Interviewer: The target is the PepSY domain-containing protein from Uabimicrobium amorphum: MGIFKVTFKLESEYENELLNQSALIERDVDADDLDMVYQILDEGDYTEHIDDSVVIDIDSEEKPIVVNIEYVKIVDSSGTVVYEE

The starting binder is a nanobody, numbered sequentially: QVQLVESGGGSVQAGGSLRLSCAASGTTDSILKMGWFRQAPGKEREGVAALNTGDGKTYYADSVKGRFTVSLDNAKNTVYLQMNSLKPEDTALYYCAAVTLTDVDDVTVTLRVYWGQGTQVTVSA

Backbone model:
């Protein structure tokens, strides 16, 4: 049992490509083990959030045409990287 | 929650130079990218130059490469556009834009684009 630090990559593409961006965001996930972390992350709504940990809100007159989010790194409670792309 | 204030526009003869500034205030640590866009009368708004605040990578439209330089003063959260060898076709209203990502309550991530009100650049033959 412990707190896993999950890093997500969020990418957005706009009609004007100079606005395109990629950013990293981090969340703590409380789970018994890594298999539970994967279960929590894979149950998330692909289009709006990854479970209750990440919700994407687009509050702008200039809206992206593509938004992607995926987890790219997981660190366990001891500080060990247990997943990395 | 980000405000952008542009300055430095004006009139200049062809071959001249101008330097635009865009100062960002508010939640400026949320800014991922800052850029310059322009719109001439009767034309669509087009991207001119942009800069990633994290790694400093820059991007330029082909029409301005070699003549325009975008730069950032991180301490002031101010992006600049140095415009050299100006041509009449560079005449436009120039806008600063900032792409932001805000992490609220450890649950919600907000993506937003902020725009300045624009500064006029006029290049006479």
């Amino acid at each position: 049992m412990g707190i896993f630090k999950v890093t997500f990559k969020l990418e957005s593409e706009y009609e004007n490509e100079l606005l395109n961006q990629s950013a990293l965001i981090e969340r703590d996930v409380d789970a018994d083990d890594l298999d539970m972390v994967y279960q929590i992350l894979d149950e998330g709504d692909y289009t709006e959030h990854i479970d209750d940990s990440v919700v994407i809100d687009i509050d702008s007159e200039e809206k992206p045409i593509v938004v992607n989010i995926e987890y790219v790194k997981i660190v366990d409670s001891s500080g060990t990287v247990v997943y990395e792309e | 929650q980000v405000q952008l204030v542009e300055s430095g526009g004006g009139s200049v003869q062809a071959g001249g130079s101008l330097r635009l500034s865009c100062a960002a205030s508010g939640t400026t640590d949320s800014i991922l990218k800052m850029g310059w866009f322009r719109q001439a009368p009767g034309k669509e708004r087009e991207g001119v130059a942009a800069l990633n605040t994290g790694d400093g990578k820059t991007y330029y439209a082909d029409s301005v490469k070699g003549r325009f330089t975008v730069s950032l003063d991180n301490a002031k959260n101010t992006v600049y556009l140095q415009m050299n060898s100006l041509k009449p076709e560079d005449t436009a209203l120039y806008y600063c834009a900032a792409v932001t990502l805000t992490d609220v309550d450890d649950v919600t991530v907000t993506l937003r684009v902020y725009w300045g009100q624009g500064t006029q650049v006029t290049v006479s033959a």

All structures and outcomes here are computed predictions, with no binding measured.

What happens when the binder takes A50V and D106A?

Designer: The variant ranks worse. In CDR2, Val50 rests against target Leu18, which Ala50 only grazes, but binder Lys33 shifts from Leu18 to Leu19. In CDR3, Ala106 keeps the backbone hydrogen bond to target Arg27. Losing a negative charge near that arginine may hurt, though neither change is isolated.

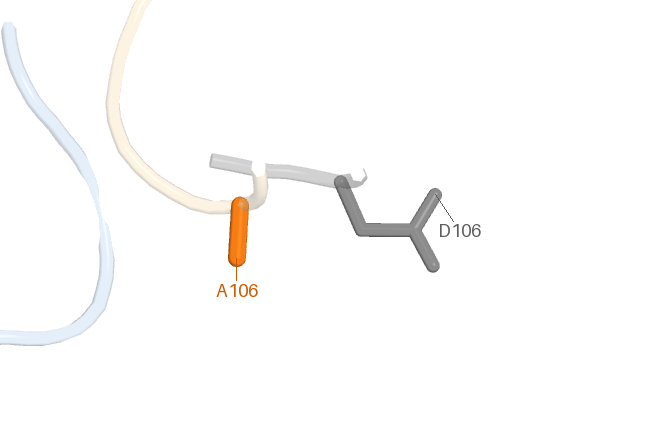
D106A with the old binder overlaid on the new pose, old side chain gray and new orange; target residues, blue elsewhere, are too distant to appear. Only one of the repeated predictions is pictured each time, with dashes for its possible hydrogen bonds; a bond that most other predictions lack is treated as absent in the text.

Interviewer: What about V107Y with L111Y?

Designer: The calculation strongly disfavors them, and gives no reliable pose. In the template, the best design so far, both CDR3 positions pair backbone to backbone with the target: Val107 with Val55, and Leu111 with Asp57 and Asp59. Bulky tyrosines may crowd that strand-like pairing.

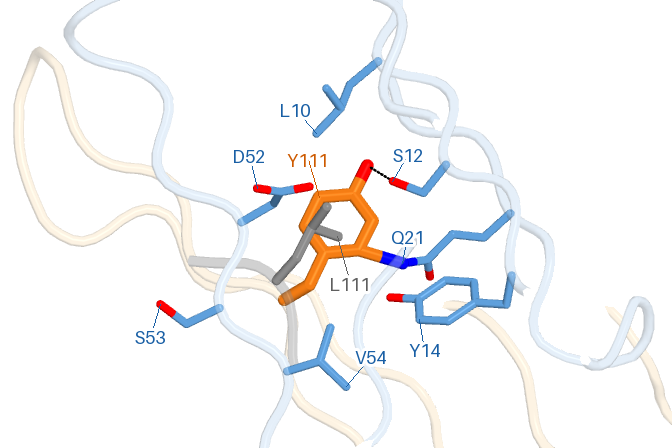
L111Y with target Leu10, Ser12, Tyr14 and Val54.

Interviewer: And V99I, T108I and V113D?

Designer: Far worse, with the binder's placement uncertain. In the template's CDR3, Val99 touches target Leu19 and Gln21, Thr108 touches Val55, and Val113 sits against Tyr14 and Glu62. Aspartate beside that glutamate could be repelled, but the other changes may contribute.

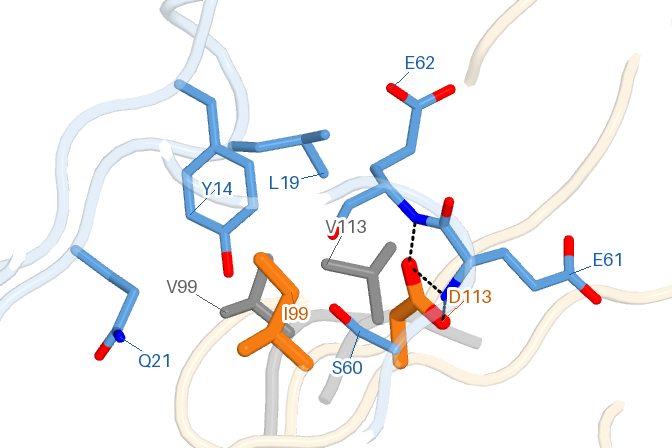
V113D and V99I with target Tyr14, Leu19, Gln21 and Glu62.

Interviewer: How do A50P and L101M fare?

Designer: They rank much worse, and no dependable complex emerges. Leu101 in CDR3 normally covers the target's hydrophobic Leu10 and Ile25. Methionine is more flexible, while proline removes a backbone hydrogen-bond donor and could distort the nanobody. Either might be responsible.

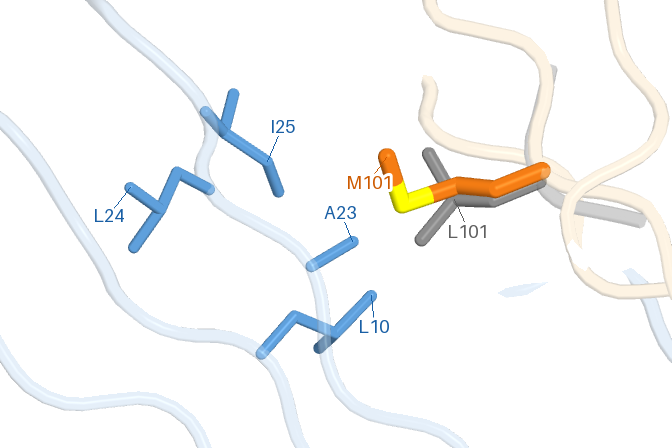
L101M with target Leu10, Ala23 and Ile25.

Interviewer: Suppose we combine A50F, V99I and V107A.

Designer: That is heavily disfavored, leaving no trustworthy contacts to read. The larger side chains may be too much near target Leu18 and Leu19, while alanine trims the side chain that lies against target Val55.

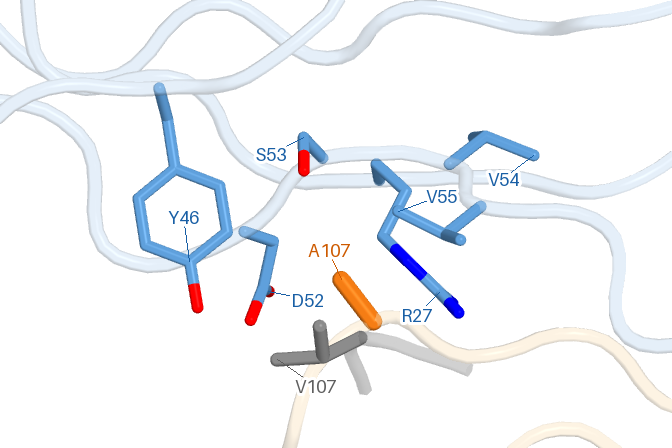
V107A with target Arg27, Ser53, Val54 and Val55.

Interviewer: What do K33F and T108Y do?

Designer: The ranking falls a long way, and the pose is unresolved. Lys33 in CDR1 hydrogen-bonds to the target backbone at Leu18 and Asn20, which a phenylalanine side chain cannot do. Tyrosine also puts a large ring where a small threonine meets target Val55.

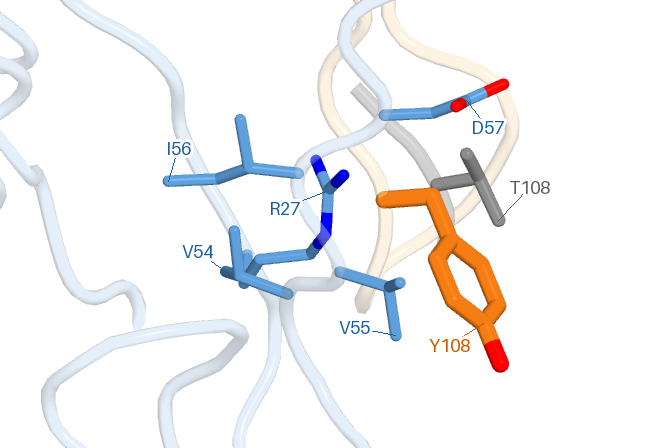
T108Y overlaid on the template's pose, with target Val54, Val55 and Asp57.

Interviewer: How about T108N, R112S and V113A?

Designer: This variant ranks far worse and has no credible pose. Serine cannot make the salt bridge between CDR3's Arg112 and target Asp59, and alanine offers less surface to target Tyr14. Those losses are plausible causes, as is altering the contact at target Val55.

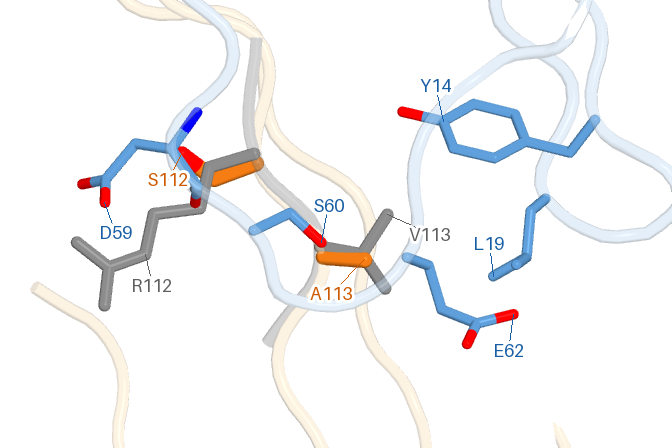
V113A and R112S with target Tyr14, Asp59, Ser60 and Glu62.

Interviewer: And D106S, L111T and V113K?

Designer: The calculation disfavors them by a wide margin and cannot place the binder with confidence. All three template residues hydrogen-bond to the target through their backbones. Substitution keeps those atoms, so I infer that the side chains also help seat the loop.

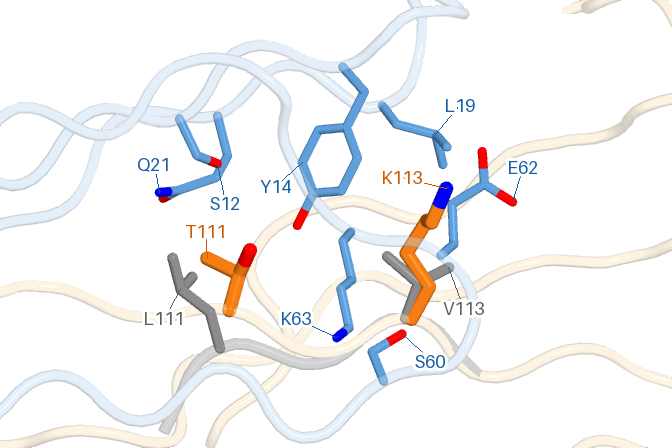
L111T and V113K overlaid on the template's pose, with target Ser12, Tyr14 and Glu62.

Interviewer: What does V99T do?

Designer: It ranks better and becomes the template. Threonine is close to valine in shape but carries a hydroxyl. It still touches target Leu19 and now hydrogen-bonds to Gln21, which suggests this partly polar spot suits a small polar side chain. Binder Leu111 also gains contact with target Ile56, although CDR1 loses some packing on Leu18 and Ala23.

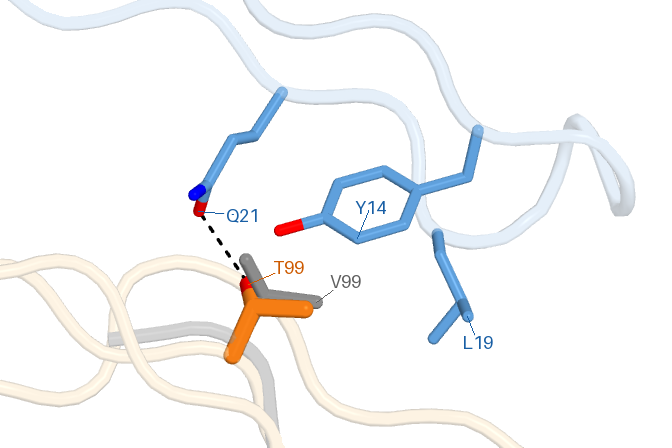
V99T with target Tyr14, Leu19 and Gln21.

Interviewer: What comes of N52H, D103E and V109I?

Designer: Together they are disfavored. His52 in CDR2 reaches the backbone of target Ser22, where asparagine had no stable contact. In CDR3, Glu103 preserves the salt bridge to target Arg27. Ile109 still lies against target Ile25 and Val54, but its backbone partners move from Val55 and Asp57 to Ser53 and Val55. These contacts don't reveal the cause.

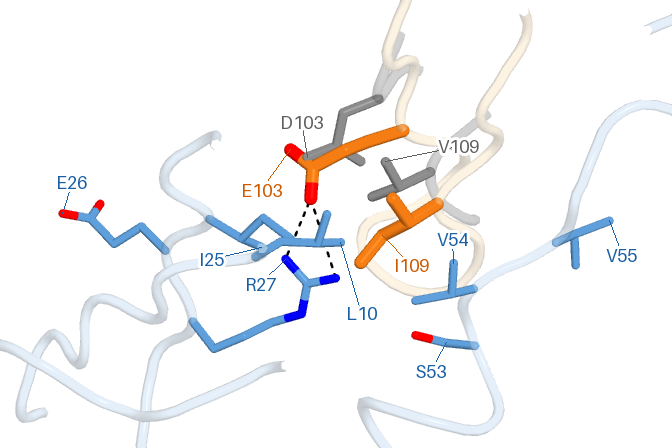
V109I and D103E with target Leu10, Ile25, Arg27 and Val55.

Interviewer: How does L101F with T110N compare?

Designer: It ranks worse than the template. Phe101 adds target Ala23 to its Ile25 contact, but Asn110 loses threonine's contact with Asp57. Binder Val109 and Leu111 also lose packing on target Val54 and Ile56, and Val113 loses its hydrogen bond to Ser60. The paired stretch of CDR3 seems to loosen.

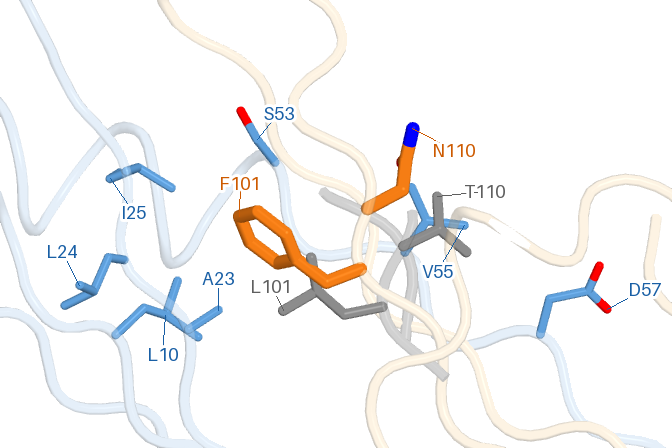
L101F and T110N with target Ala23, Ile25, Val55 and Asp57.

Interviewer: Take T100I, V109N and T110A.

Designer: They are strongly disfavored, with no convincing pose. Binder Thr100 only brushes target Gln21, and Thr110 touches Asp57. Val109 lies against target Ile25 and Val54, where a polar asparagine would probably fit poorly, though it isn't tested alone.

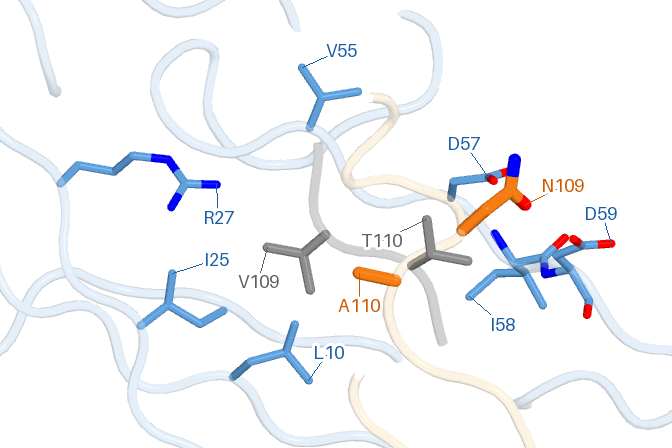
V109N and T110A overlaid on the template's pose, with target Leu10, Ile25 and Asp57.

Interviewer: What about L32V, D103Q and V109F?

Designer: The variant ranks far worse, and its pose is unreliable. Valine shortens the CDR1 side chain touching target Gln21, glutamine removes the charge paired with Arg27, and phenylalanine may overfill the space beside Ile25 and Val54.

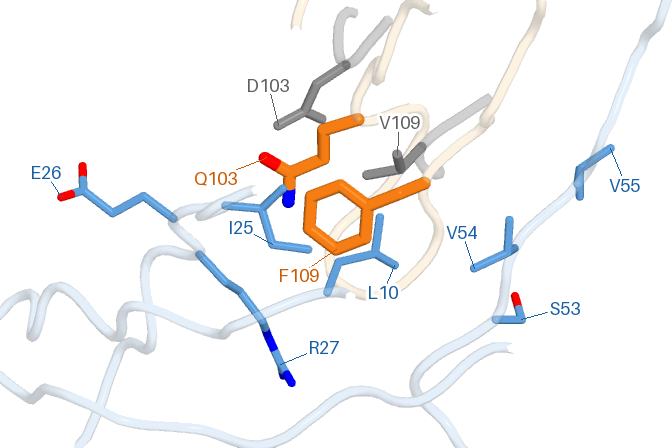
V109F and D103Q with target Leu10, Ile25, Arg27 and Val54.

Interviewer: And L32K, K33N and N52H?

Designer: The calculation favors this set, so it becomes the template. Lys32 reaches target Ala23 as well as Gln21. Asn33 keeps the hydrogen bond to Leu18's backbone and rests against Asn20, while His52 takes over bonding to Asn20's backbone. Binder Thr99 now bonds to the backbone of target Leu19 instead of Gln21, and touches Tyr14. Polar side chains appear to suit this run of accessible backbone, but the credit belongs to the set.

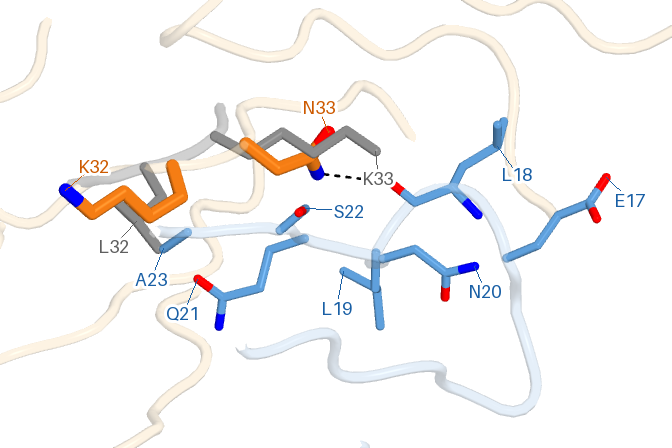
K33N and L32K with target Leu18, Asn20, Gln21 and Ala23.

Interviewer: What is the effect of V113T?

Designer: A large drop in the ranking. Val113 packs against target Tyr14 and Glu62, with a backbone hydrogen bond to Ser60; threonine retains only the Glu62 contact. Binder Thr99 also leaves Tyr14 and returns to bonding with Gln21. The same swap that helps at 99 hurts here, probably because the tyrosine ring needs a nonpolar neighbor.

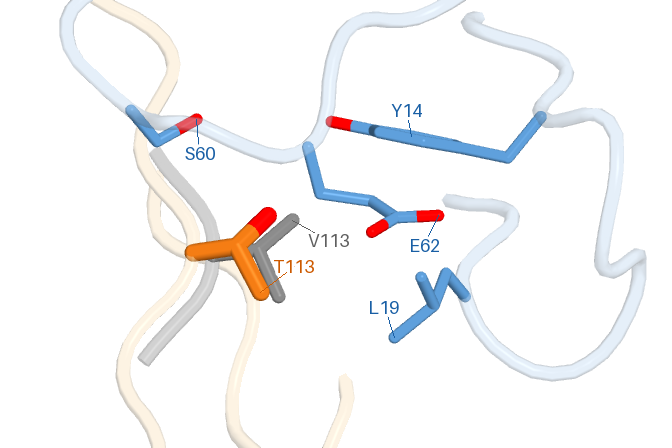
V113T with target Tyr14, Leu19, Ser60 and Glu62.

Interviewer: What if K32L restores the leucine?

Designer: That ranks worse. Leucine touches target Gln21 and Ala23 just as lysine does, so the visible losses lie elsewhere: binder Thr99's hydrogen bond to Leu19, Thr100's to Gln21, and framework Trp115's packing on Leu19. Lysine may help position the neighboring loop, or its charge may suit this acidic target.

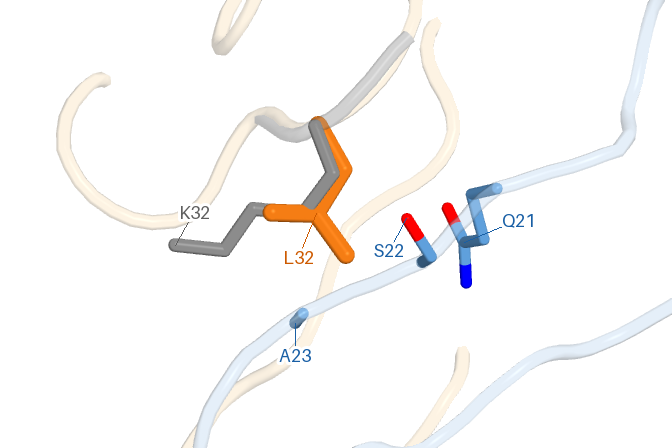
K32L with target Gln21, Ser22 and Ala23.

Interviewer: How do A97G and V109I fare?

Designer: They are favored and carried into the template. At the base of CDR3, Gly97 gives up alanine's faint contact with target Leu19. Ile109 moves from target Ile25 to Leu10 and Val54, pairing with Ser53 and Val55, two residues along from before. Binder Asp103 now touches Ile25, and Asp106 trades its backbone bond to Arg27 for a salt bridge. V109I also shifts the pairing in the disfavored variant containing D103E, so any benefit seems to depend on context, perhaps including glycine's flexibility.

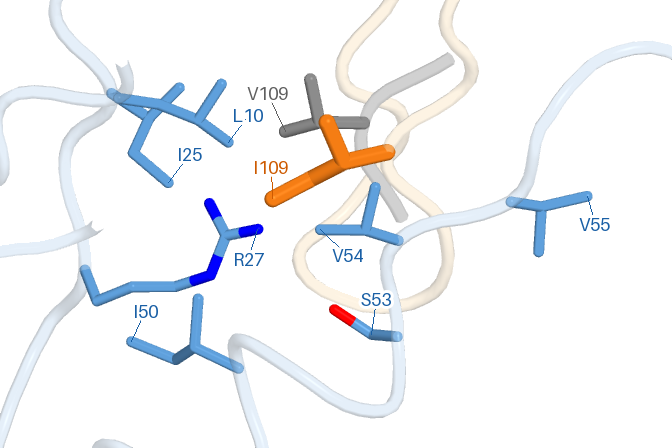
V109I with target Leu10, Ile25, Ser53, Val54 and Val55.

Interviewer: What about K32L, D105G and I109V?

Designer: The result is a worse ranking. Val109 slides back to pairing with target Val55 and Asp57, and binder Thr99 loses Tyr14 and its bond to Leu19's backbone. Leu32 keeps lysine's contacts, and neither residue at CDR3 position 105 has a lasting one. K32L is disfavored by itself, so the other changes can't be judged separately.

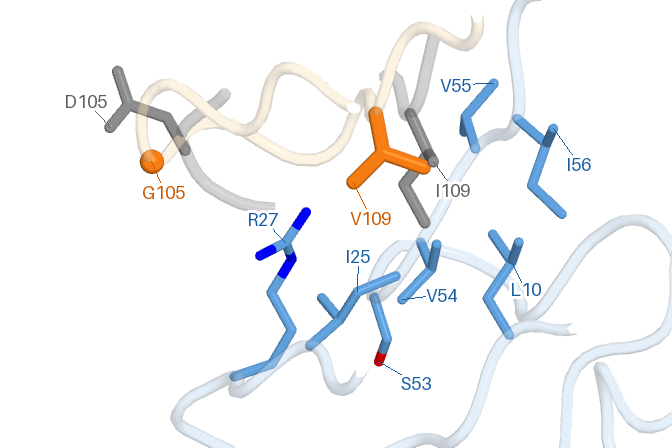
I109V and D105G with target Ile25, Val54, Val55 and Ile56.

Interviewer: And D106W, L111F and R112Y?

Designer: The calculation strongly disfavors them and settles on no clear pose. The changes remove the charges that pair binder Asp106 with target Arg27, and Arg112 with Asp57 and Asp59. They also put a ring where Leu111 fits against target Val54 and Ile56. Lost attraction and crowding could both contribute.

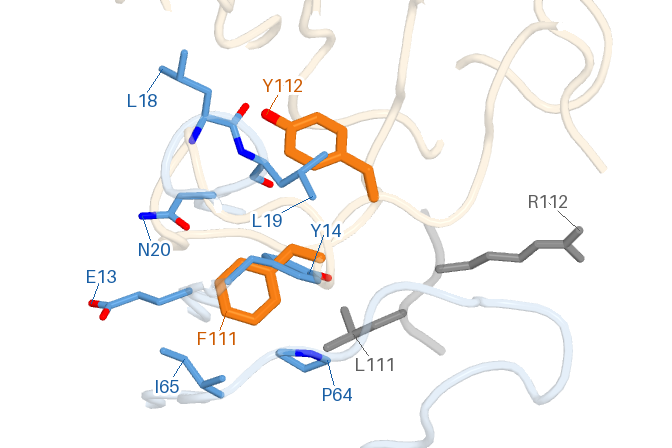
L111F and R112Y overlaid on the template's pose, with target Tyr14, Leu18, Leu19 and Pro64.

Interviewer: Which design ranks best overall?

Designer: The one carrying L32K, K33N, N52H, A97G, V99T and V109I. It ranks far better than the start, with a confidently predicted interface.

Its sequence is: QVQLVESGGGSVQAGGSLRLSCAASGTTDSIKNMGWFRQAPGKEREGVAALHTGDGKTYYADSVKGRFTVSLDNAKNTVYLQMNSLKPEDTALYYCGATTLTDVDDVTITLRVYWGQGTQVTVSA

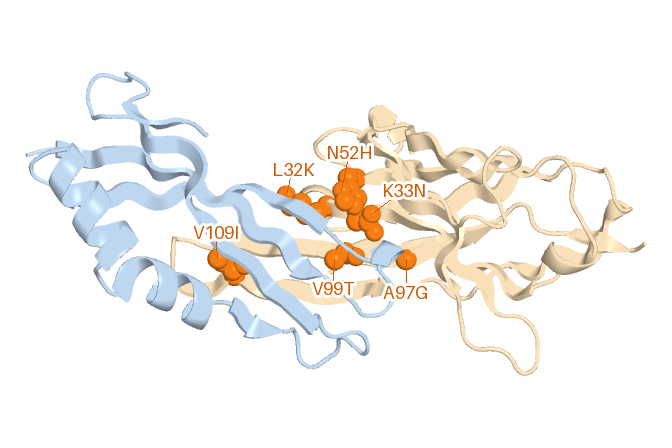
The final complex, with the target pale blue, the binder pale orange and the changed side chains as orange spheres.

Interviewer: What does this target want from a binder?

Designer: The predictions favor a CDR3 that pairs backbone to backbone along target Ser53 to Asp57. Aliphatic side chains at binder 101, 109 and 111 cover target Leu10, Val54 and Ile56, with threonines at 108 and 110 against Val55 and Asp57. Complementary charges flank that stretch: binder Asp103 and Asp106 meet target Arg27, and Arg112 meets Asp57 and Asp59.

Along target Leu18 to Ala23, they favor polar groups at binder 33, 52 and 99 that can hydrogen-bond to the backbone, while framework Phe37 and Trp115 supply hydrophobic contact around Leu19. Single changes give the clearest preferences: threonine over valine at 99, lysine over leucine at 32, and valine over threonine at 113, beside target Tyr14.

They argue against polar residues at 113 and, less certainly because those changes come in groups, against aromatic bulk along the paired stretch or removing the charges that flank it.